# A nanobody against an XRE-family helix-turn-helix domain

The target is the XRE-family helix-turn-helix domain of a DNA-binding transcriptional regulator from Prosthecobacter.

Target sequence: MENPSQIDPRERAIVLALKAERERQGISAAQLAREIKISRNTIPNLERNEARPTLWVLLKICDGLKINLKELM

Starting nanobody, numbered sequentially along the chain: QWQLVESGGGLVQAGGSLRLSCTASGFAVSTHTMGWYRQTAGNEREWVAFIFPSGLIAYADSVKGRFTISRDNAKNTVYLQMNSLKPEDTAVYYCAALARSADERDHWGQGTPVTVSS

Predicted starting complex, target first:
Amino acid sequence: MENPSQIDPRERAIVLALKAERERQGISAAQLAREIKISRNTIPNLERNEARPTLWVLLKICDGLKINLKELM
Amino acid sequence: QWQLVESGGGLVQAGGSLRLSCTASGFAVSTHTMGWYRQTAGNEREWVAFIFPSGLIAYADSVKGRFTISRDNAKNTVYLQMNSLKPEDTAVYYCAALARSADERDHWGQGTPVTVSS
């Protein structure tokens, strides 16, 4: 069974863009999670491709980074 | 007919540089998330870099600081400048345009081989 990705490439690309923007702003994953009030493991797990994001989580991250999700679509 | 054509691969010594090009036809590179992936024998393709329509850029940790993705909308071309190459960068490099909707499919180039000798 040679289906190497069950994740829509757009989903992964959005997560990686949010990671890049977080890093550009100099904000740690732990700091961002605290500011937007989500579990401290949520952002690292997404960035390491160990969890899939929900829409709610993506919107929270966008809010914390002051970025509009539509810029990534 | 949509096409992505990669070029610029080849043999280079460790520490050297290569610039890959990916020219699109049938769509504008500015309207799609464009990316570079690479694949070694027996392994799945791994992402290397993305550039979004907005201009946001993301890199894999293994290439940060050494590789630069860029886009020239007038030439409808995306580039990957690869500096400080290491033998572990040896792979076939693929350009991709990510689907924007359920009515589209991801588009891939044919791949351009890069060999980095020690």
């Amino acid at each position: 069974m040679e289906n190497p990705s069950q994740i829509d490439p757009r989903e992964r690309a959005i997560v990686l863009a949010l990671k890049a923007e977080r890093e550009r702003q100099g904000i740690s994953a732990a700091q961002l999670a605290r500011e937007i009030k989500i579990s401290r493991n949520t952002i690292p797990n997404l960035e390491r491709n160990e969890a899939r994001p929900t829409l709610w989580v993506l919107l929270k991250i966008c809010d914390g980074l002051k970025i509009n999700l539509k810029e990534l679509m | 007919q949509w096409q992505l054509v990669e070029s610029g691969g080849g043999l280079v010594q460790a520490g050297g540089s290569l610039r890959l090009s990916c020219t699109a036809s049938g769509f504008a590179v500015s309207t799609h998330t464009m990316g570079w992936y690479r694949q070694t024998a027996g392994n799945e393709r791994e992402w290397v870099a993305f550039i979004f329509p907005s201009g946001l850029i993301a890199y894999a940790d293994s290439v940060k600081g050494r590789f630069t993705i860029s886009r020239d909308n007038a030439k409808n071309t995306v580039y990957l400048q690869m500096n400080s190459l290491k033998p572990e960068d040896t792979a076939v490099y693929y350009c991709a345009a990510l689907a924007r909707s359920a009515d589209e499919r991801d588009h891939w180039g044919q791949g351009t081989p890069v060999t980095v000798s020690s």

All structures and effects on binding described here are computed predictions, not experimental measurements.

## The CDR2 loop and its neighbors

The first variant combines F50S and I57N in the binder's CDR2. Neither original residue has assignable contacts, because the starting design has no reliable placement on the target. The pair is predicted to be deleterious. The variant cannot be placed either, so contacts offer no explanation, and the starting design remains the incumbent, the best design so far.

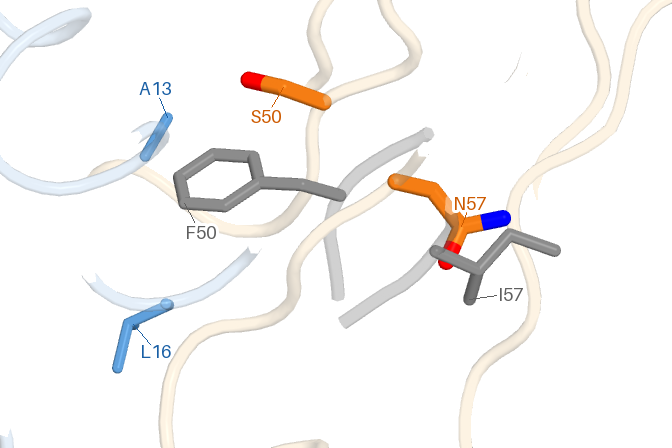
F50S and I57N near target A13 and L16, with old side chains in gray, new ones in orange and target residues in blue. These views use one predicted model apiece and draw its polar contacts as dashes; the discussion ignores those that don't recur across predictions.

P53R replaces a CDR2 proline, likewise without defined contacts. The variant scores far above the start and becomes the incumbent. A definite complex emerges, in which binder R53 hydrogen-bonds to the backbone of target K70 and forms a main-chain hydrogen bond with target E71. Proline restricts the backbone and lacks an amide hydrogen, so its removal may matter as much as the arrival of arginine.

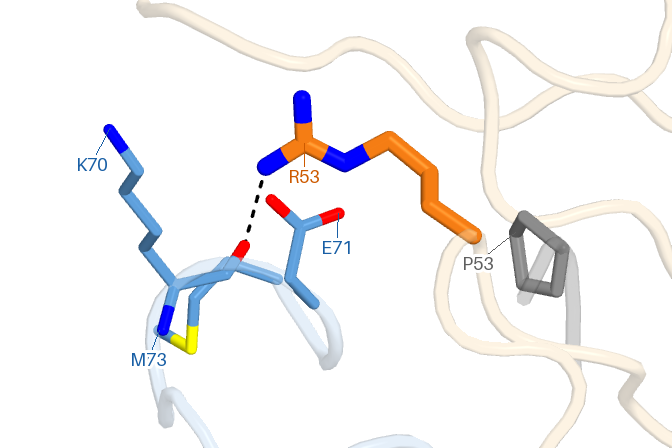
P53R beside target K70, E71 and M73.

S54Y is paired with L98Y in CDR3. Binder S54 lies against target E71, their backbones hydrogen-bonded, while binder L98 rests on target R10. The modelled interface deteriorates. The tyrosine at 98 still meets R10, and the one at 54 contacts target K70 and E71, but the hydrogen bonds from binder positions 53 and 54 vanish. A bulky ring may hold the two backbones apart.

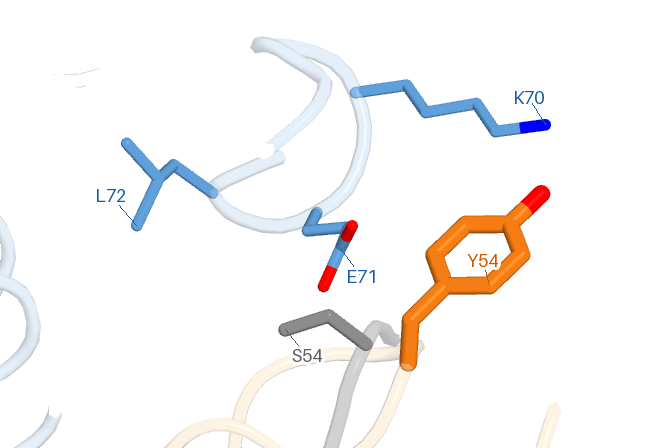
S54Y with target K70, E71 and L72.

F52I and S54H alter the same serine and a phenylalanine that nestles among target A13, I14, A17 and L72. The combination is computed to be strongly unfavorable, and no dependable binding mode remains. Loss of the ring from that hydrophobic patch is a plausible cause, though the histidine may contribute.

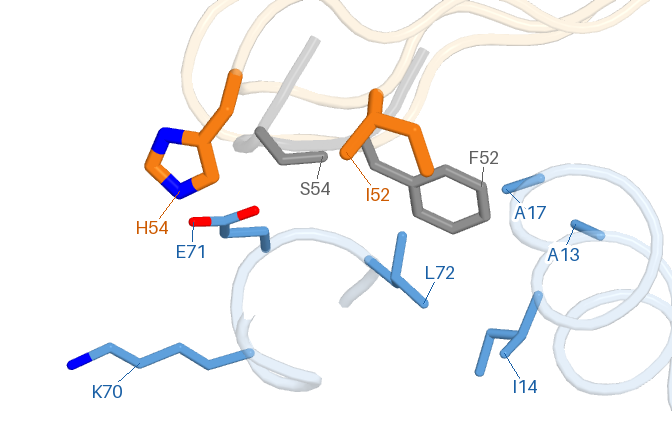
F52I and S54H among target A13, I14, A17 and K70 to L72.

S54Y returns with L98F, again changing the residues that touch target E71 and R10. This variant scores below the incumbent. Binder F98 keeps the R10 contact and Y54 leans on target K70 and E71, but binder R53 again loses its hydrogen bonds. The shared loss points toward Y54, although both tyrosine-54 variants also carry an aromatic residue at 98.

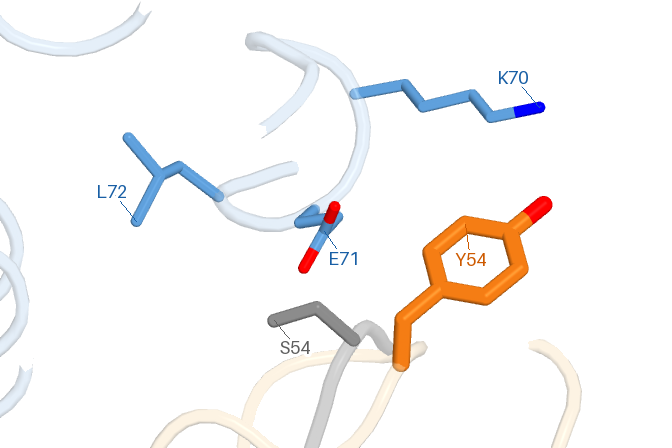
S54Y shown against target K70, E71 and L72.

T33W, in CDR1, is combined with F52I. Binder T33 hydrogen-bonds to the backbone of target M73, and F52 covers the patch around target I14. The result is far inferior by the score, with no credible placement. Both variants containing F52I behave this way, but here the large tryptophan could also crowd the interface.

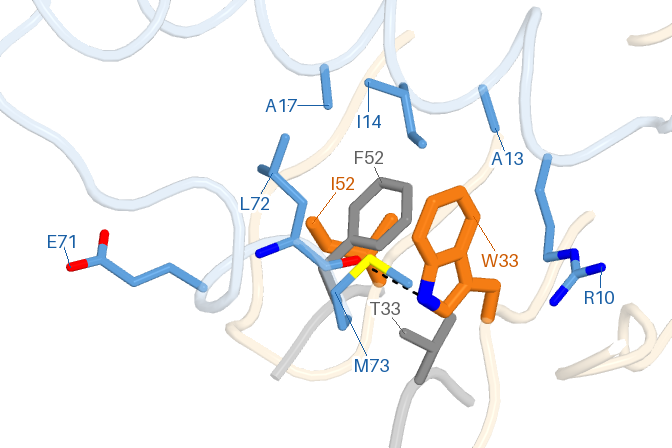
F52I and T33W with target R10, A13, I14, A17 and E71 to M73.

R53K and L56E replace the arginine bonded to target K70 and E71 and a leucine touching target E21, I67 and L72. The pair is predicted to be highly deleterious, and the complex is no longer well defined. A carboxylate would probably sit poorly between target E21 and nonpolar side chains, although the lysine's effect cannot be separated.

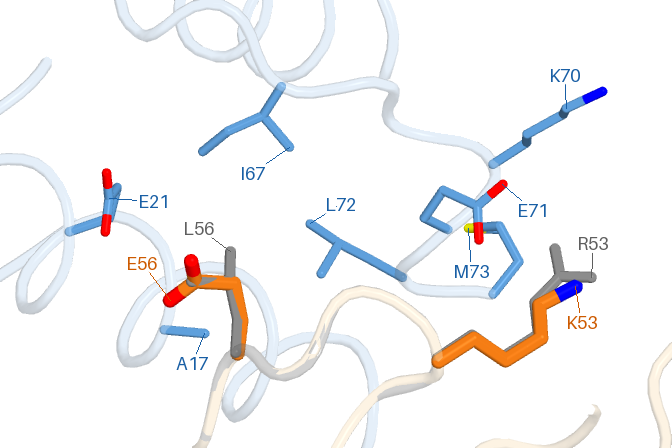
L56E and R53K, superposed on the earlier pose, near target E21, I67 and K70 to M73.

T33I and L56H change the threonine bonded to target M73 and the same leucine. The variant is inferior to the incumbent by the score. Binder I33 only grazes target R10 and L72, while H56 keeps target I67 and L72 but not E21. The nanobody shifts, drawing framework residues Y37 and W47 away from target P9. Isoleucine seems to give up a hydrogen bond for little packing, but either substitution could drive the movement.

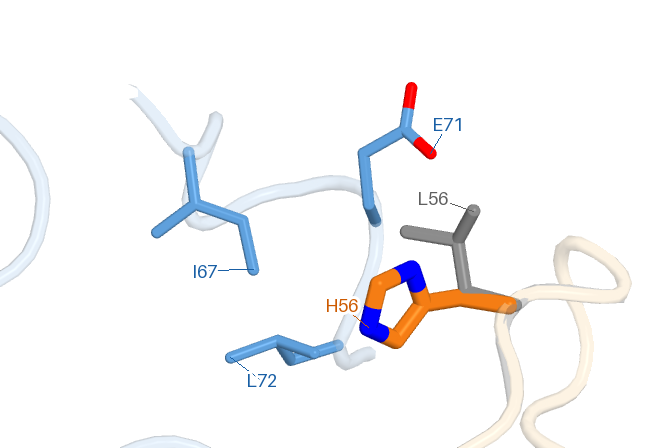
L56H near target I67, E71 and L72, with the old binder superposed on the new pose.

## Around the target's first helix

T33L comes with I57R. Binder T33 still holds the backbone of target M73, whereas I57 merely brushes target A17. The modelled interface improves, and both substitutions join P53R in the incumbent. Binder L33 trades the hydrogen bond for packing against target R10, and R57 remains peripheral. Leucine may suit the aliphatic stem of the target arginine, though the pairing leaves the credit uncertain.

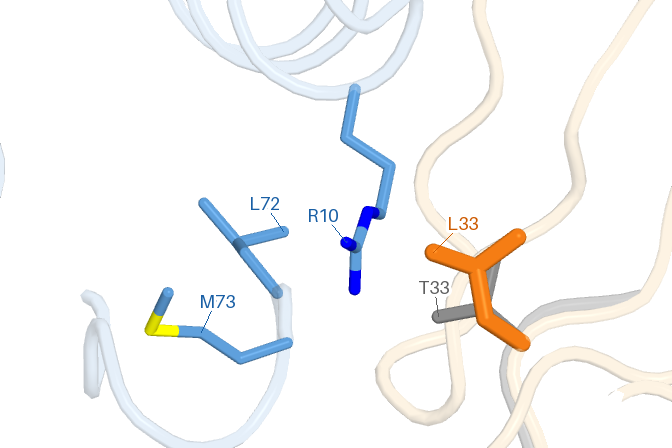
T33L with target R10, L72 and M73.

L98I moves the branch point of another binder side chain lying on target R10. It is predicted to be neutral, and L98 is retained. Isoleucine makes the same contact, suggesting that this position tolerates a small change in aliphatic shape.

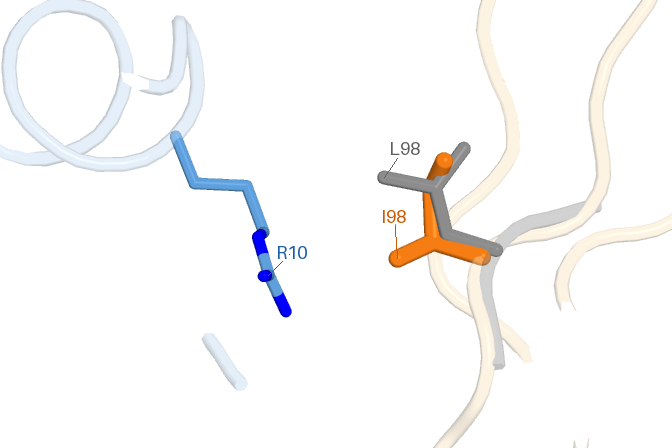
L98I beside target R10.

F52H alone changes the ring seated among target A13, I14, A17 and L72. The variant scores far below the incumbent and loses any reliable placement. Histidine is aromatic but smaller and more polar. Together with the isoleucine variants, this suggests that the patch needs a large nonpolar ring.

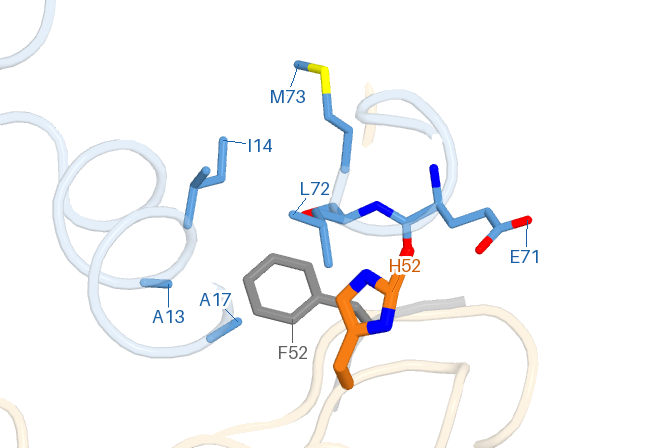
F52H among target A13, I14, A17 and E71 to M73.

L33I alters the CDR1 leucine on target R10, and R105P replaces a CDR3 residue with no persistent target contact. The pair is computed to be strongly unfavorable. Binder I33 meets target M73 instead, and the nanobody slips: its W47 leaves target P9 and A13 for L16, and its F50 leaves P9. Both variants with I33 shift, hinting that a β-branched hydrophobe fits poorly here, though neither isolates it.

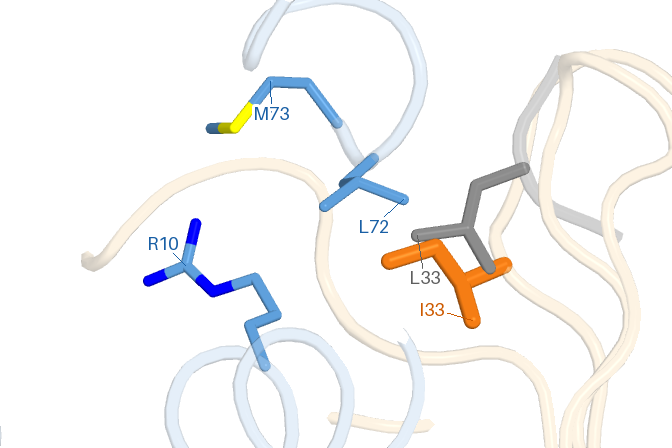
L33I with target R10, L72 and M73.

L56V shortens a side chain that now spans target A17, E21, I67 and L72. The modelled interface deteriorates sharply. Valine reaches only A17. Since both residues are hydrophobic, the likely difference is reach: leucine bridges the target's first helix and its C-terminal segment.

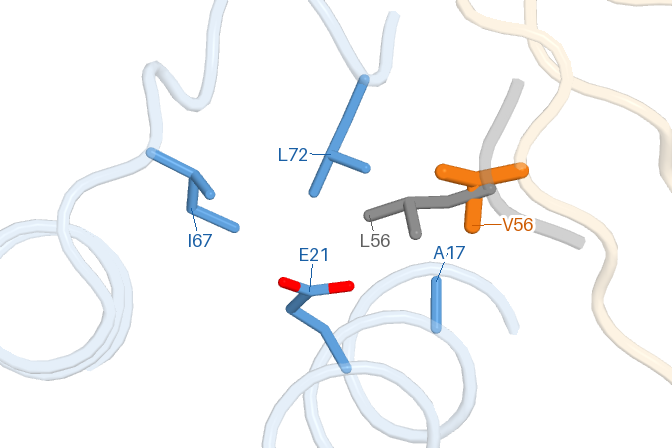
L56V with target A17, E21, I67 and L72.

R57Q and A58D change an arginine that skims target A17 and an alanine set against target A13. The combination is predicted to be severely deleterious, leaving no trustworthy complex. Aspartate is the likelier cause, because it would bring charge and extra bulk to a nonpolar helix face.

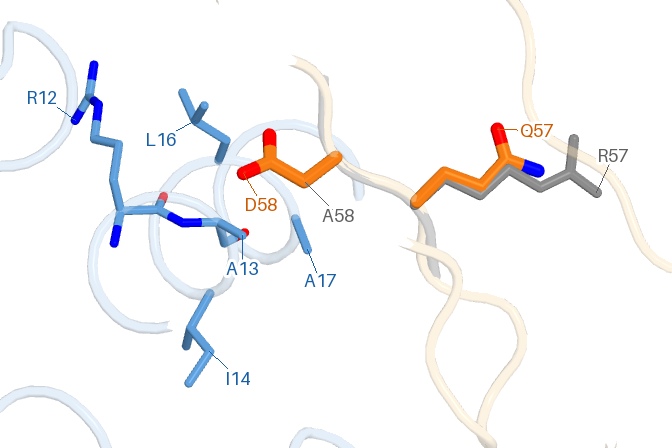
A58D and R57Q, superposed on the earlier pose, near target R12, A13, I14, L16 and A17.

L56Y puts an aromatic ring in place of the leucine touching target A17, E21, I67 and L72. The variant is far inferior by the score. Tyrosine hydrogen-bonds to E21 and keeps I67 and L72, but the binder moves, parting its W47 from target P9 and A13 and its F50 from target R10. The new bond apparently cannot repay the packing disturbed by the larger side chain.

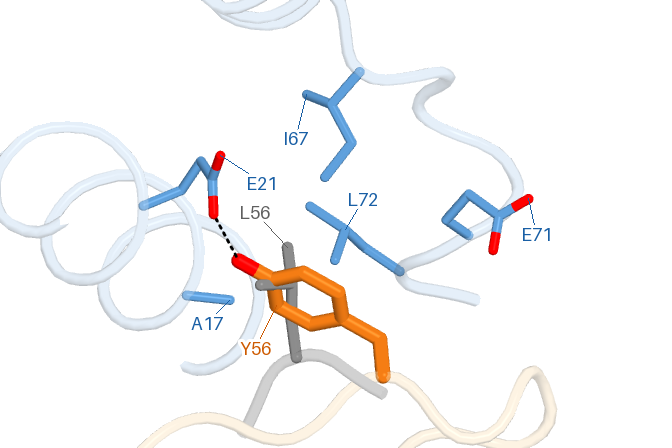
L56Y with target A17, E21, I67, E71 and L72.

F50L accompanies L98I. Binder F50 covers target P9, R10 and A13, and L98 also touches R10. The variant scores far below the incumbent. In a displaced pose, binder L50 meets target L16, and binder L33 and I98 both lose R10. Because L98I alone is neutral, F50L is probably responsible, its smaller side chain perhaps failing to hold the nanobody in register along the helix.

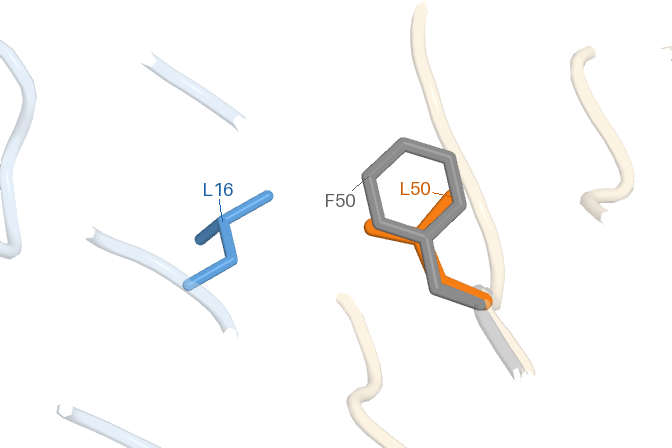
F50L near target L16, with the old binder superposed on the new pose.

## The rim of the interface

R57T replaces the binder arginine in glancing contact with target A17. The change is computed to be neutral, and R57 stays. Threonine touches A17 just as lightly. The charge therefore seems dispensable, which favors L33 as the source of the earlier gain without excluding a benefit from removing I57.

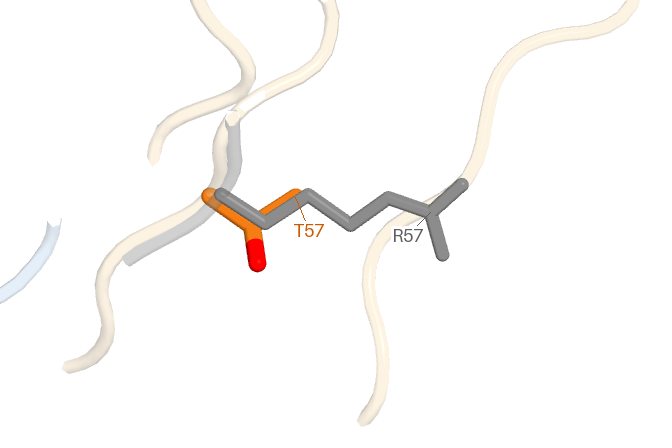
R57T, with no target residue near enough to be drawn.

Y59V is combined with R105P. Binder Y59 only brushes target L16, and R105 has no lasting contact. The pair is predicted to be beneficial, and both enter the incumbent. The new residues are no more engaged than the old, but binder L33 and F52 gain contact with target M73, and binder R53 forms a main-chain hydrogen bond with it. Meanwhile, R53 releases target K70, and binder L56 leaves target E21. The effect appears indirect, perhaps through loop conformation, and cannot be assigned to either substitution.

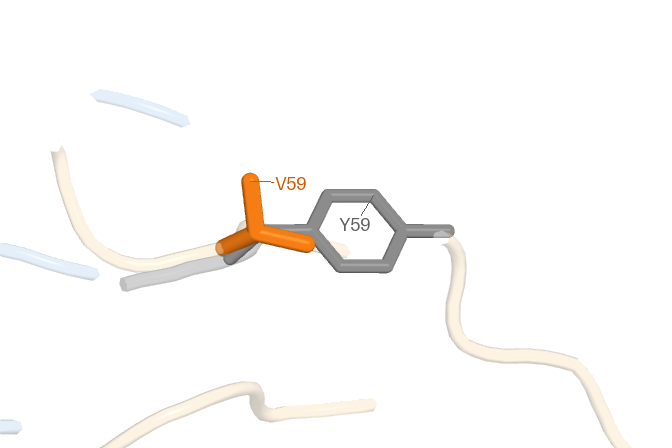
Y59V, with no target residue close enough to appear.

## What the target favors

The best design carries T33L, P53R, I57R, Y59V and R105P. It scores far above the start, and its interface is predicted with moderate confidence.

Final sequence: QWQLVESGGGLVQAGGSLRLSCTASGFAVSTHLMGWYRQTAGNEREWVAFIFRSGLRAVADSVKGRFTISRDNAKNTVYLQMNSLKPEDTAVYYCAALARSADEPDHWGQGTPVTVSS

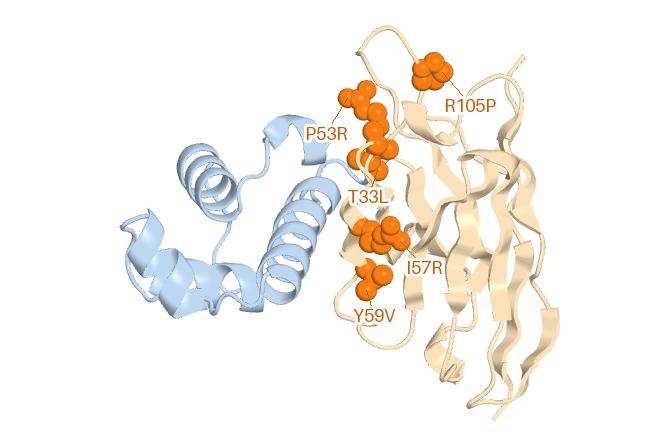
The whole final complex, with the target in pale blue, the binder in pale orange and side chains that differ from the start as orange spheres.

The predictions favor a binder that covers the target's first helix with nonpolar side chains while hydrogen-bonding to the backbone of its C-terminal segment. Phenylalanine is preferred at binder position 50, over target P9, R10 and A13, and at 52, between that helix and target L72 and M73. Leucine suits binder positions 33 and 56, a small nonpolar residue appears to suit 58, and either leucine or isoleucine serves at 98. Binder R53 and the compact S54 supply the bonds to the target backbone.

The nanobody framework extends the modelled interface, although no variant tests it. Its Y37 and W47 lie on target P9, its E44 hydrogen-bonds to target Q6, and its D61 forms a salt bridge with target R12.

The predictions disfavor proline at binder position 53, a smaller or more polar residue at 52, and either valine or tyrosine at 56. Paired substitutions also argue, less directly, against removing the ring at 50, adding rings at 54, placing acids at 56 or 58, and using isoleucine or tryptophan at 33. Binder positions 57, 59 and 105 leave more room for change. A new local contact is generally not favored when it pulls binder W47 and F50 away from the start of the target helix.